# Nanobody substitutions against a baseplate assembly protein

The target is a baseplate assembly protein from Pseudomonadota.

Target sequence: MKLDIDIEHRRFTLEVPNDVVAGADDFFAKMDEDMAAGWQMSRRYVEHPDRLQRCQIAADRLLTSLHSGNESLTLMMAGYILSRLPDVSRVEIDTNGEMFNTRFVLASGQILAESDGDND

Starting nanobody, numbered sequentially along the chain: EVQLVESGGGVVQPGGSLRLSCAASGFTYDIHSMYWYRQAAGIERELIARIFTTGGKLYVDSVKGRFTISRDNSENTMYLQMNSLRAEDTGLYYCAAMRVSFAPGDGFDYWGQGTLVTVSS

Predicted structure:
Amino acid sequence: MKLDIDIEHRRFTLEVPNDVVAGADDFFAKMDEDMAAGWQMSRRYVEHPDRLQRCQIAADRLLTSLHSGNESLTLMMAGYILSRLPDVSRVEIDTNGEMFNTRFVLASGQILAESDGDND
Amino acid sequence: EVQLVESGGGVVQPGGSLRLSCAASGFTYDIHSMYWYRQAAGIERELIARIFTTGGKLYVDSVKGRFTISRDNSENTMYLQMNSLRAEDTGLYYCAAMRVSFAPGDGFDYWGQGTLVTVSS
Repeated sequence: MKLDIDIEHRRFTLEVPNDVVAGADDFFAKMDEDMAAGWQMSRRYVEHPDRLQRCQIAADRLLTSLHSGNESLTLMMAGYILSRLPDVSRVEIDTNGEMFNTRFVLASGQILAESDGDND
Repeated sequence: EVQLVESGGGVVQPGGSLRLSCAASGFTYDIHSMYWYRQAAGIERELIARIFTTGGKLYVDSVKGRFTISRDNSENTMYLQMNSLRAEDTGLYYCAAMRVSFAPGDGFDYWGQGTLVTVSS
């Protein structure tokens, strides 16, 4: 499985081995359950993150795990995104502390994004 | 003593292929992330590929689909298969190893001496 990643104007391709994520359905379901109880997304508490928001949370964890060198978590976060957005080709990960700005680009070219910073 | 030794560089025409090797001694690949970097004249070293201890792979966009990183743990050797080579691929190719982090440039535990790749007609 492959996921293109944009970080600070650099683009990478991450290849996720199938055997690393094999049997990960229970782990991904547990992630869904944990986030469904509410999650602090950057400056905003979200009581029930939707599917796109859960993928934004996973992308933020992917970024953090890349920096910390946690390789297994990096691949599992990429696997989660691929499992919940099966048509995704690329993630543009926010690095400015606003995970709602993280965008997903589908193979069709459609962009999935949130503009939650507008809620004054 | 830990050593990384690159080999397989040479002169090749555009569109050609080369396979680089990085032989490691004094440590095991199962606890280090392994990297290929390249340096063209007058340019900073750039990351081109990474292979994770768990078998995941990361490629910079400029080599995606043309280069393949791999490793053979039984031989303590990492490879870079370079296909469809271009003039801009010319440079000195280094392997590196690090126990930590995606961040390019700093904190690498070990570097090889480099192997030269020249792509010219």

All structures here, and all gains, losses and ties in binding, are computed rather than measured.

## G56T

Q: Is predicted binding impaired by G56T, with the starting nanobody as the reference?

A: Yes, severely. In the reference, CDR2 residue Gly56 only grazes target Glu15, Pro17 and Leu75. With threonine, the candidate has no reliable placement on the target, perhaps because a branched, partly polar side chain does not fit this space.

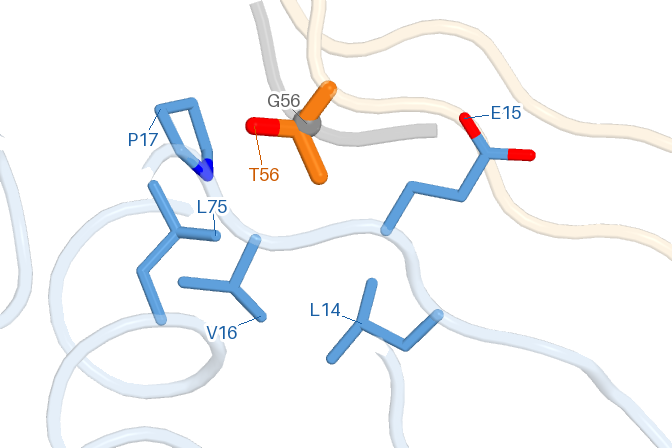
G56T near target Glu15, Pro17 and Leu75, with the old residue gray, the new one orange and target residues blue. Only one of the repeated predictions is pictured each time, with dashes for its possible hydrogen bonds; only those that persist from model to model count as bonds in the text.

## K57N/S101L

Q: Is it correct to say that K57N/S101L outperforms the reference in modelled binding?

A: No, it underperforms badly. Binder Lys57 pairs backbones with target Glu15 and rests against it, while Ser101 in CDR3 just brushes target Ser68. The candidate yields no trustworthy complex, so the contacts cannot show which substitution is responsible.

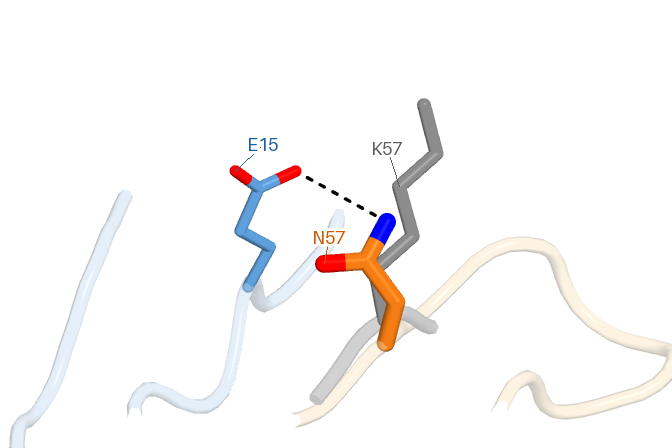
K57N beside target Glu15.

## F52H

Q: Is F52H tolerated without loss of predicted affinity?

A: No, the loss is large. Phe52 in CDR2 nestles against target Leu14, on a strand, and Glu71, Thr74 and Leu75, on a helix. Histidine leaves the binding mode unresolved. Its smaller, more polar ring probably covers this partly hydrophobic patch poorly.

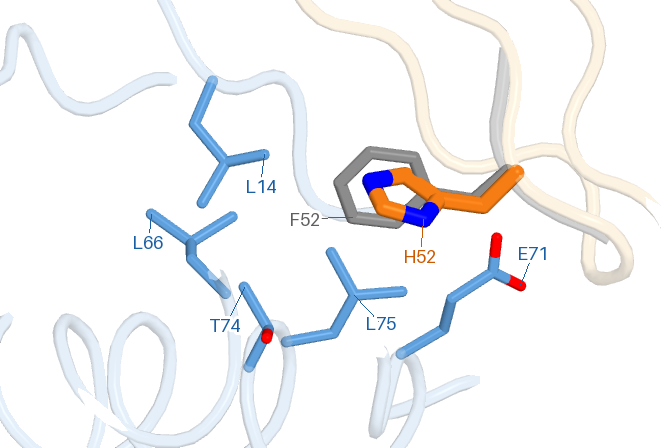
F52H laid onto the reference pose, among target Leu14, Leu66, Glu71, Thr74 and Leu75.

## K57H

Q: Does K57H raise, lower or preserve computed binding?

A: It preserves it. His57 keeps the backbone hydrogen bond and packing with target Glu15 and adds another hydrogen bond to it. Elsewhere, binder Thr54 replaces Ser33 in bonding to target Glu71, and binder Met98 meets target Gly69. These shifts bring no net advantage, so Lys57 stays.

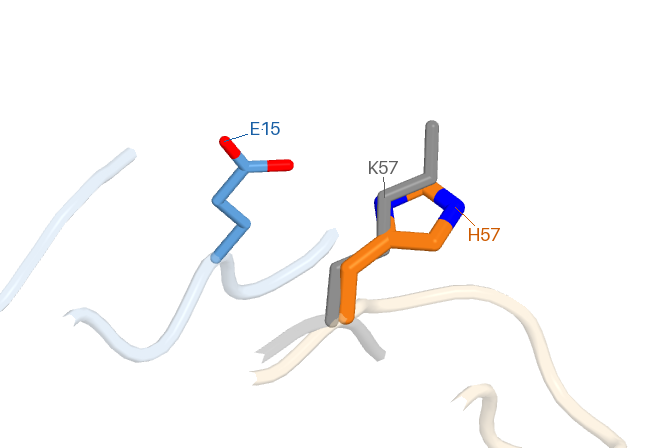
K57H beside target Glu15.

## G56A

Q: Does G56A impair predicted binding?

A: Not at all; it enhances it. Where glycine hardly reaches the target, Ala56 packs against target Pro17 and Leu75. Its methyl group seems to fill a hydrophobic gap too tight for threonine. This candidate becomes the reference.

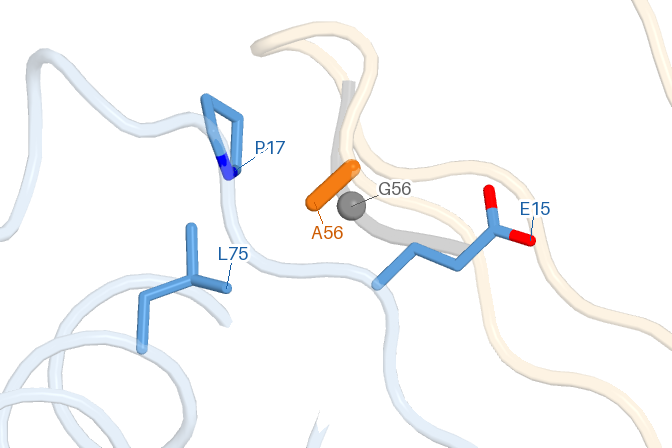
G56A near target Glu15, Pro17 and Leu75.

## I51G/F52H

Q: Is the I51G/F52H candidate expected to outperform the reference in binding?

A: No, it falls far short. Binder Ile51 has no stable target contact, whereas Phe52 covers target Leu14 and the adjacent helix. With both replaced, no dependable pose emerges. F52H alone is already very damaging, which obscures any effect of I51G.

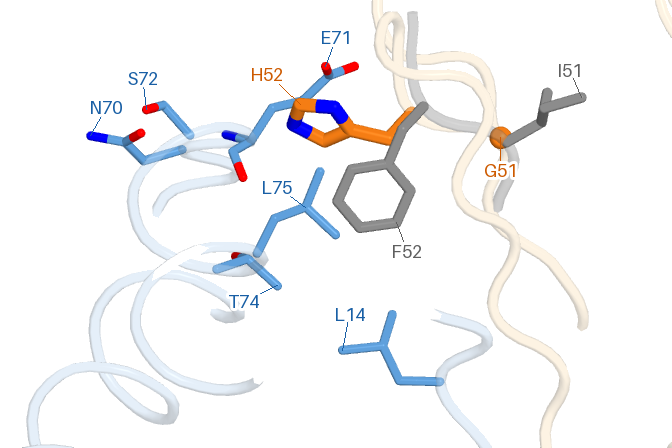
I51G/F52H laid onto the reference pose, near target Leu14, Glu71, Thr74 and Leu75.

## Y59W/M98R

Q: Is Y59W/M98R tolerated without loss of modelled affinity?

A: Yes, and modelled affinity even improves. In CDR2, Trp59 keeps tyrosine's backbone bond with target Thr13 and contact with Glu15, and its larger ring also lies against target Lys2 and Thr13. In CDR3, Met98 skims target Ser68 and Gly69, while Arg98 makes no lasting contact here. Binder Lys57 stops packing against target Glu15, and binder Lys64 loses target Thr13.

This comparison cannot credit either substitution alone. Both enter the reference.

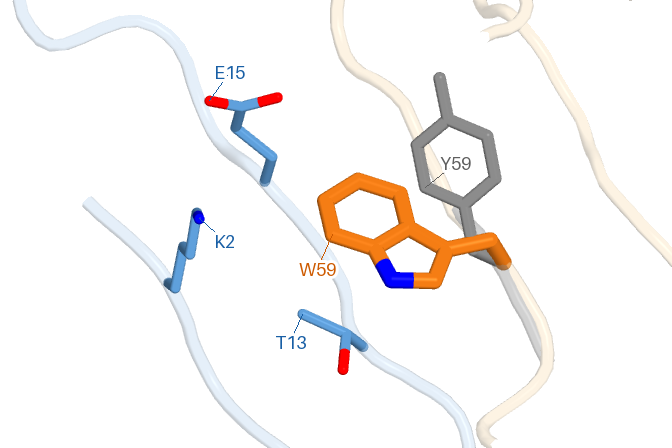
Y59W beside target Lys2, Thr13 and Glu15.

## F52Y/R99Y

Q: Does F52Y/R99Y raise, lower or preserve predicted binding?

A: It lowers it sharply. Tyr52 still touches target Glu71 but loses phenylalanine's contacts with Leu14, Thr74 and Leu75, and binder Thr53 stops packing against Glu71. Binder position 99 makes no steady contact before or after. The added hydroxyl at 52 plausibly suits the patch poorly, although R99Y may contribute.

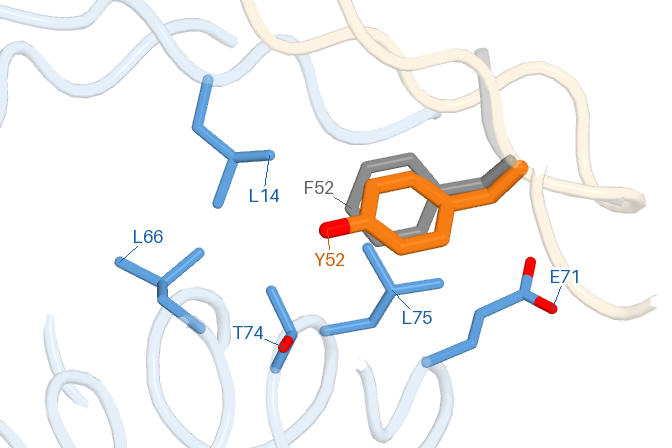
F52Y among target Leu14, Leu66, Glu71, Thr74 and Leu75.

## F52S

Q: Is computed binding impaired by F52S?

A: Yes, greatly. The candidate cannot be placed with confidence. Small, polar serine presumably cannot replace the phenyl ring that bridges target Leu14 and the helix bearing Glu71, Thr74 and Leu75.

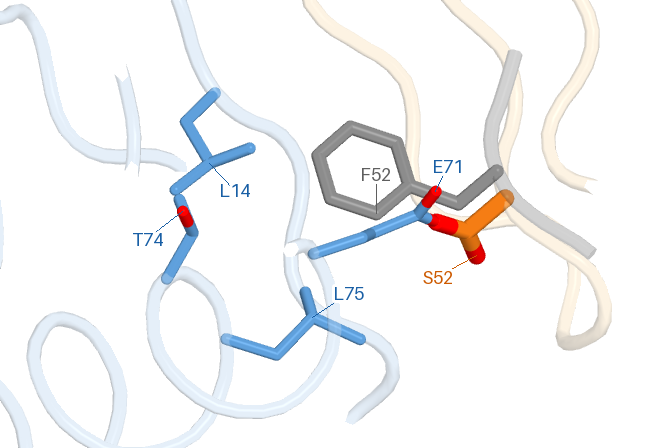
F52S near target Leu14, Glu71, Thr74 and Leu75.

## W59Y

Q: Is it correct to say that W59Y outperforms the reference in predicted binding?

A: No, performance is on par. Tyr59 gives up packing against target Lys2 and Thr13 but retains the Thr13 backbone bond and the Glu15 contact. Binder Lys64 regains its contacts with target Thr13, which may compensate. The tie suggests that M98R matters more than Y59W in their joint gain. Trp59 stays.

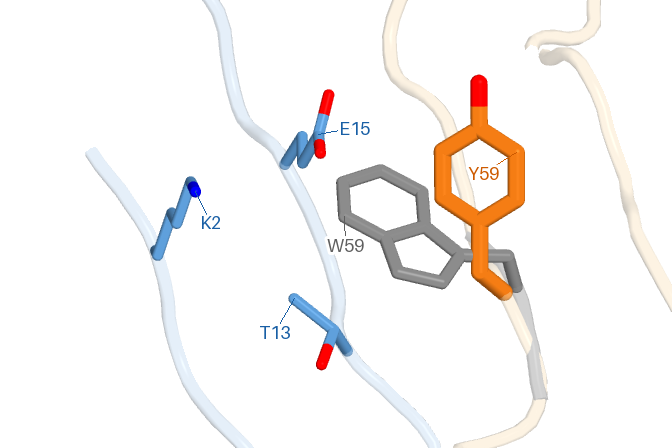
W59Y beside target Lys2, Thr13 and Glu15.

## Y29I/H32Y

Q: Is Y29I/H32Y tolerated without loss of computed affinity?

A: Yes, and computed affinity even rises. Neither CDR1 position holds a stable target contact before or after, so the contacts do not explain the gain. An effect on loop shape is possible. The pair is carried into the reference.

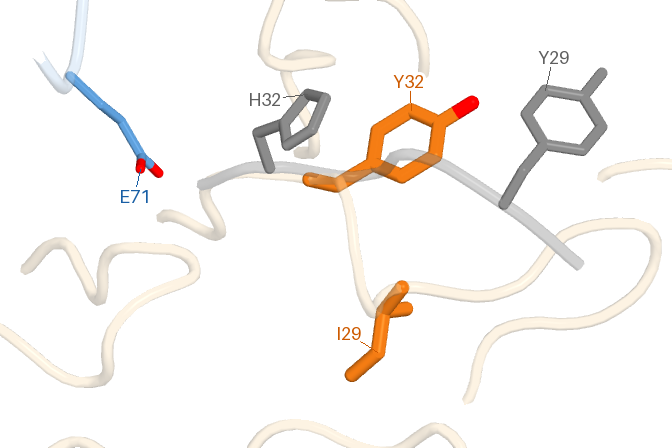
Y29I/H32Y shown with target Glu71.

## F52K/P104N

Q: Does F52K/P104N raise, lower or preserve modelled binding?

A: It lowers it steeply. In the reference, Phe52 sits against target Leu14, Glu71, Thr74 and Leu75, while Pro104 in CDR3 only grazes target Ser68. The candidate has no convincing bound arrangement. Burying a charge beside the leucines is the likelier problem, though P104N is not tested separately.

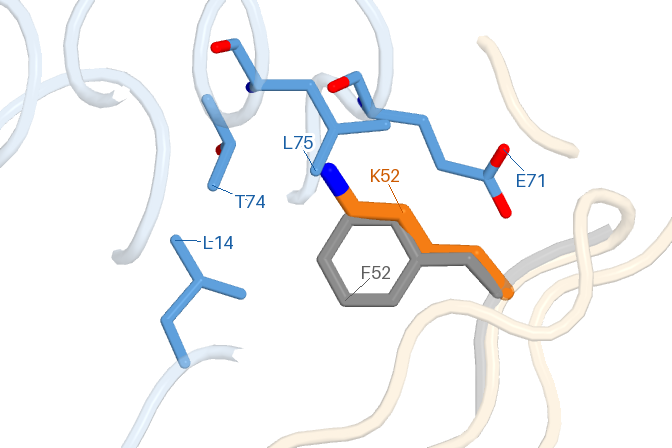
F52K laid onto the reference pose, near target Leu14, Glu71, Thr74 and Leu75.

## Y35D/K57D

Q: Is predicted binding impaired by Y35D/K57D?

A: Yes, it is impaired. Asp57 keeps the backbone bond with target Glu15, while Asp35 lacks tyrosine's faint contact with target Gly69. Binder Trp59 stops packing against target Lys2 and Thr13, and binder Arg50 switches from the backbone of target Gly69 to that of Leu66. New hydrogen bonds from binder Thr54 and Lys64 apparently fail to compensate. Repulsion between Asp57 and target Glu15 is plausible, but Y35D could matter as much.

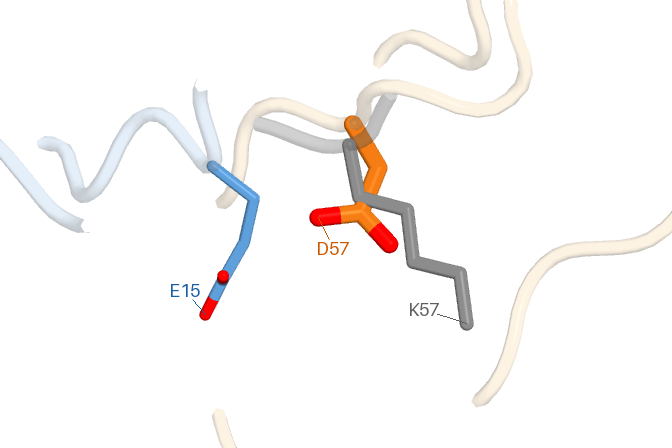
K57D beside target Glu15.

## K57Y/W59Y

Q: Is K57Y/W59Y predicted to outperform the reference in binding?

A: No, it underperforms. Both positions keep their backbone bonds. Tyr57 gains packing against target Glu15, but Tyr59 lacks tryptophan's packing against Lys2, Thr13 and Glu15, while binder Lys64 returns to target Thr13. Since W59Y alone is neutral, K57Y is the likely cause, perhaps because its long ring displaces Tyr59 from target Glu15.

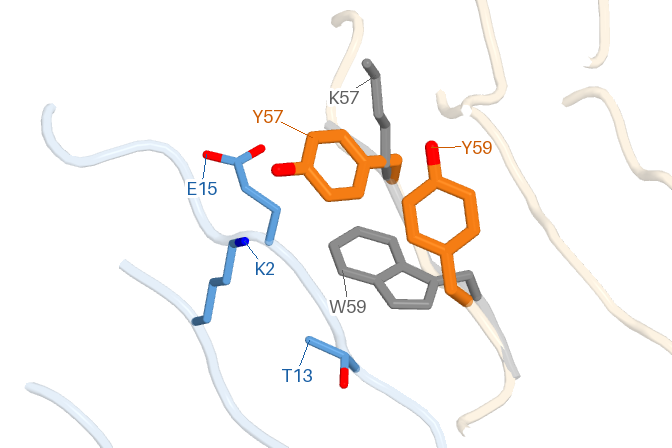
K57Y/W59Y beside target Lys2, Thr13 and Glu15.

## W59Y/F102K

Q: Is W59Y/F102K tolerated without loss of expected affinity?

A: Yes, with expected affinity about unchanged. As with W59Y alone, position 59 loses packing against target Lys2 and Thr13, and binder Lys64 recovers its Thr13 contacts. Neither Phe102 nor Lys102 in CDR3 engages the target steadily, which may explain why so different a side chain is accepted. The reference stands.

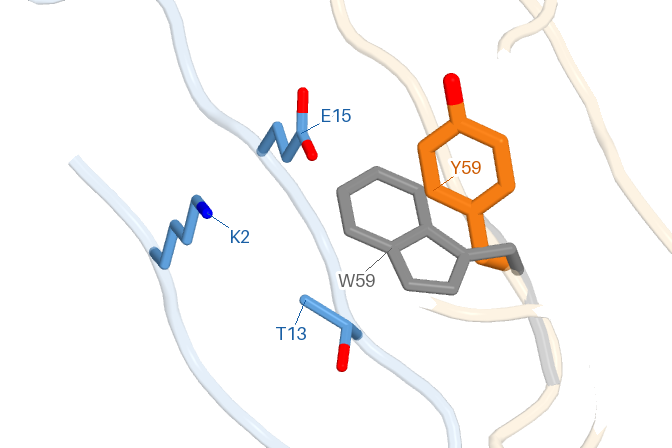
W59Y near target Lys2, Thr13 and Glu15.

## Y29I/H32Y/G56A/Y59W/M98R

The best design overall combines these substitutions and is predicted to bind far better than the start.

Final sequence: EVQLVESGGGVVQPGGSLRLSCAASGFTIDIYSMYWYRQAAGIERELIARIFTTGAKLWVDSVKGRFTISRDNSENTMYLQMNSLRAEDTGLYYCAARRVSFAPGDGFDYWGQGTLVTVSS

Its interface is modelled with confidence. In this complex, binder Arg98 does reach the target, hydrogen-bonding to the backbone of Ser68 and resting against Gly69.

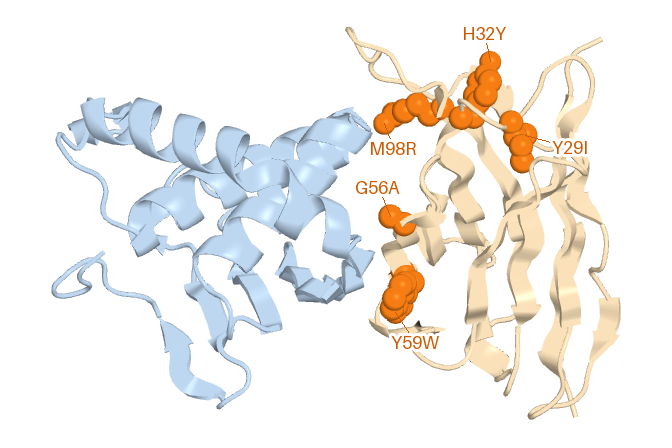
The final complex, with the target pale blue, the binder pale orange and side chains that differ from the start as orange spheres.

## What this target wants from a binder

The predictions favor an interface carried by CDR2 and the framework just after it. Binder positions 57, 59 and 61 pair backbones with target strand residues Glu15, Thr13 and Arg11, while hydrophobic binder Leu58 and Val60 cover target Phe12. On the helix, target Glu71 takes hydrogen bonds from the binder's small polar Ser33 and Thr53.

Among binder side chains, the predictions favor phenylalanine at 52 and alanine at 56, both against nonpolar surface around target Leu75. Lysine or histidine serves at 57, and tryptophan or tyrosine at 59. Arginine at 98 probably helps, and Ile29 and Tyr32 are favored as a pair.

They disfavor polar or charged replacements for Phe52, including even tyrosine, and threonine at 56. Asparagine, aspartate and tyrosine at 57 also look risky, although these, like tyrosine and lysine at 52, appear only alongside another substitution.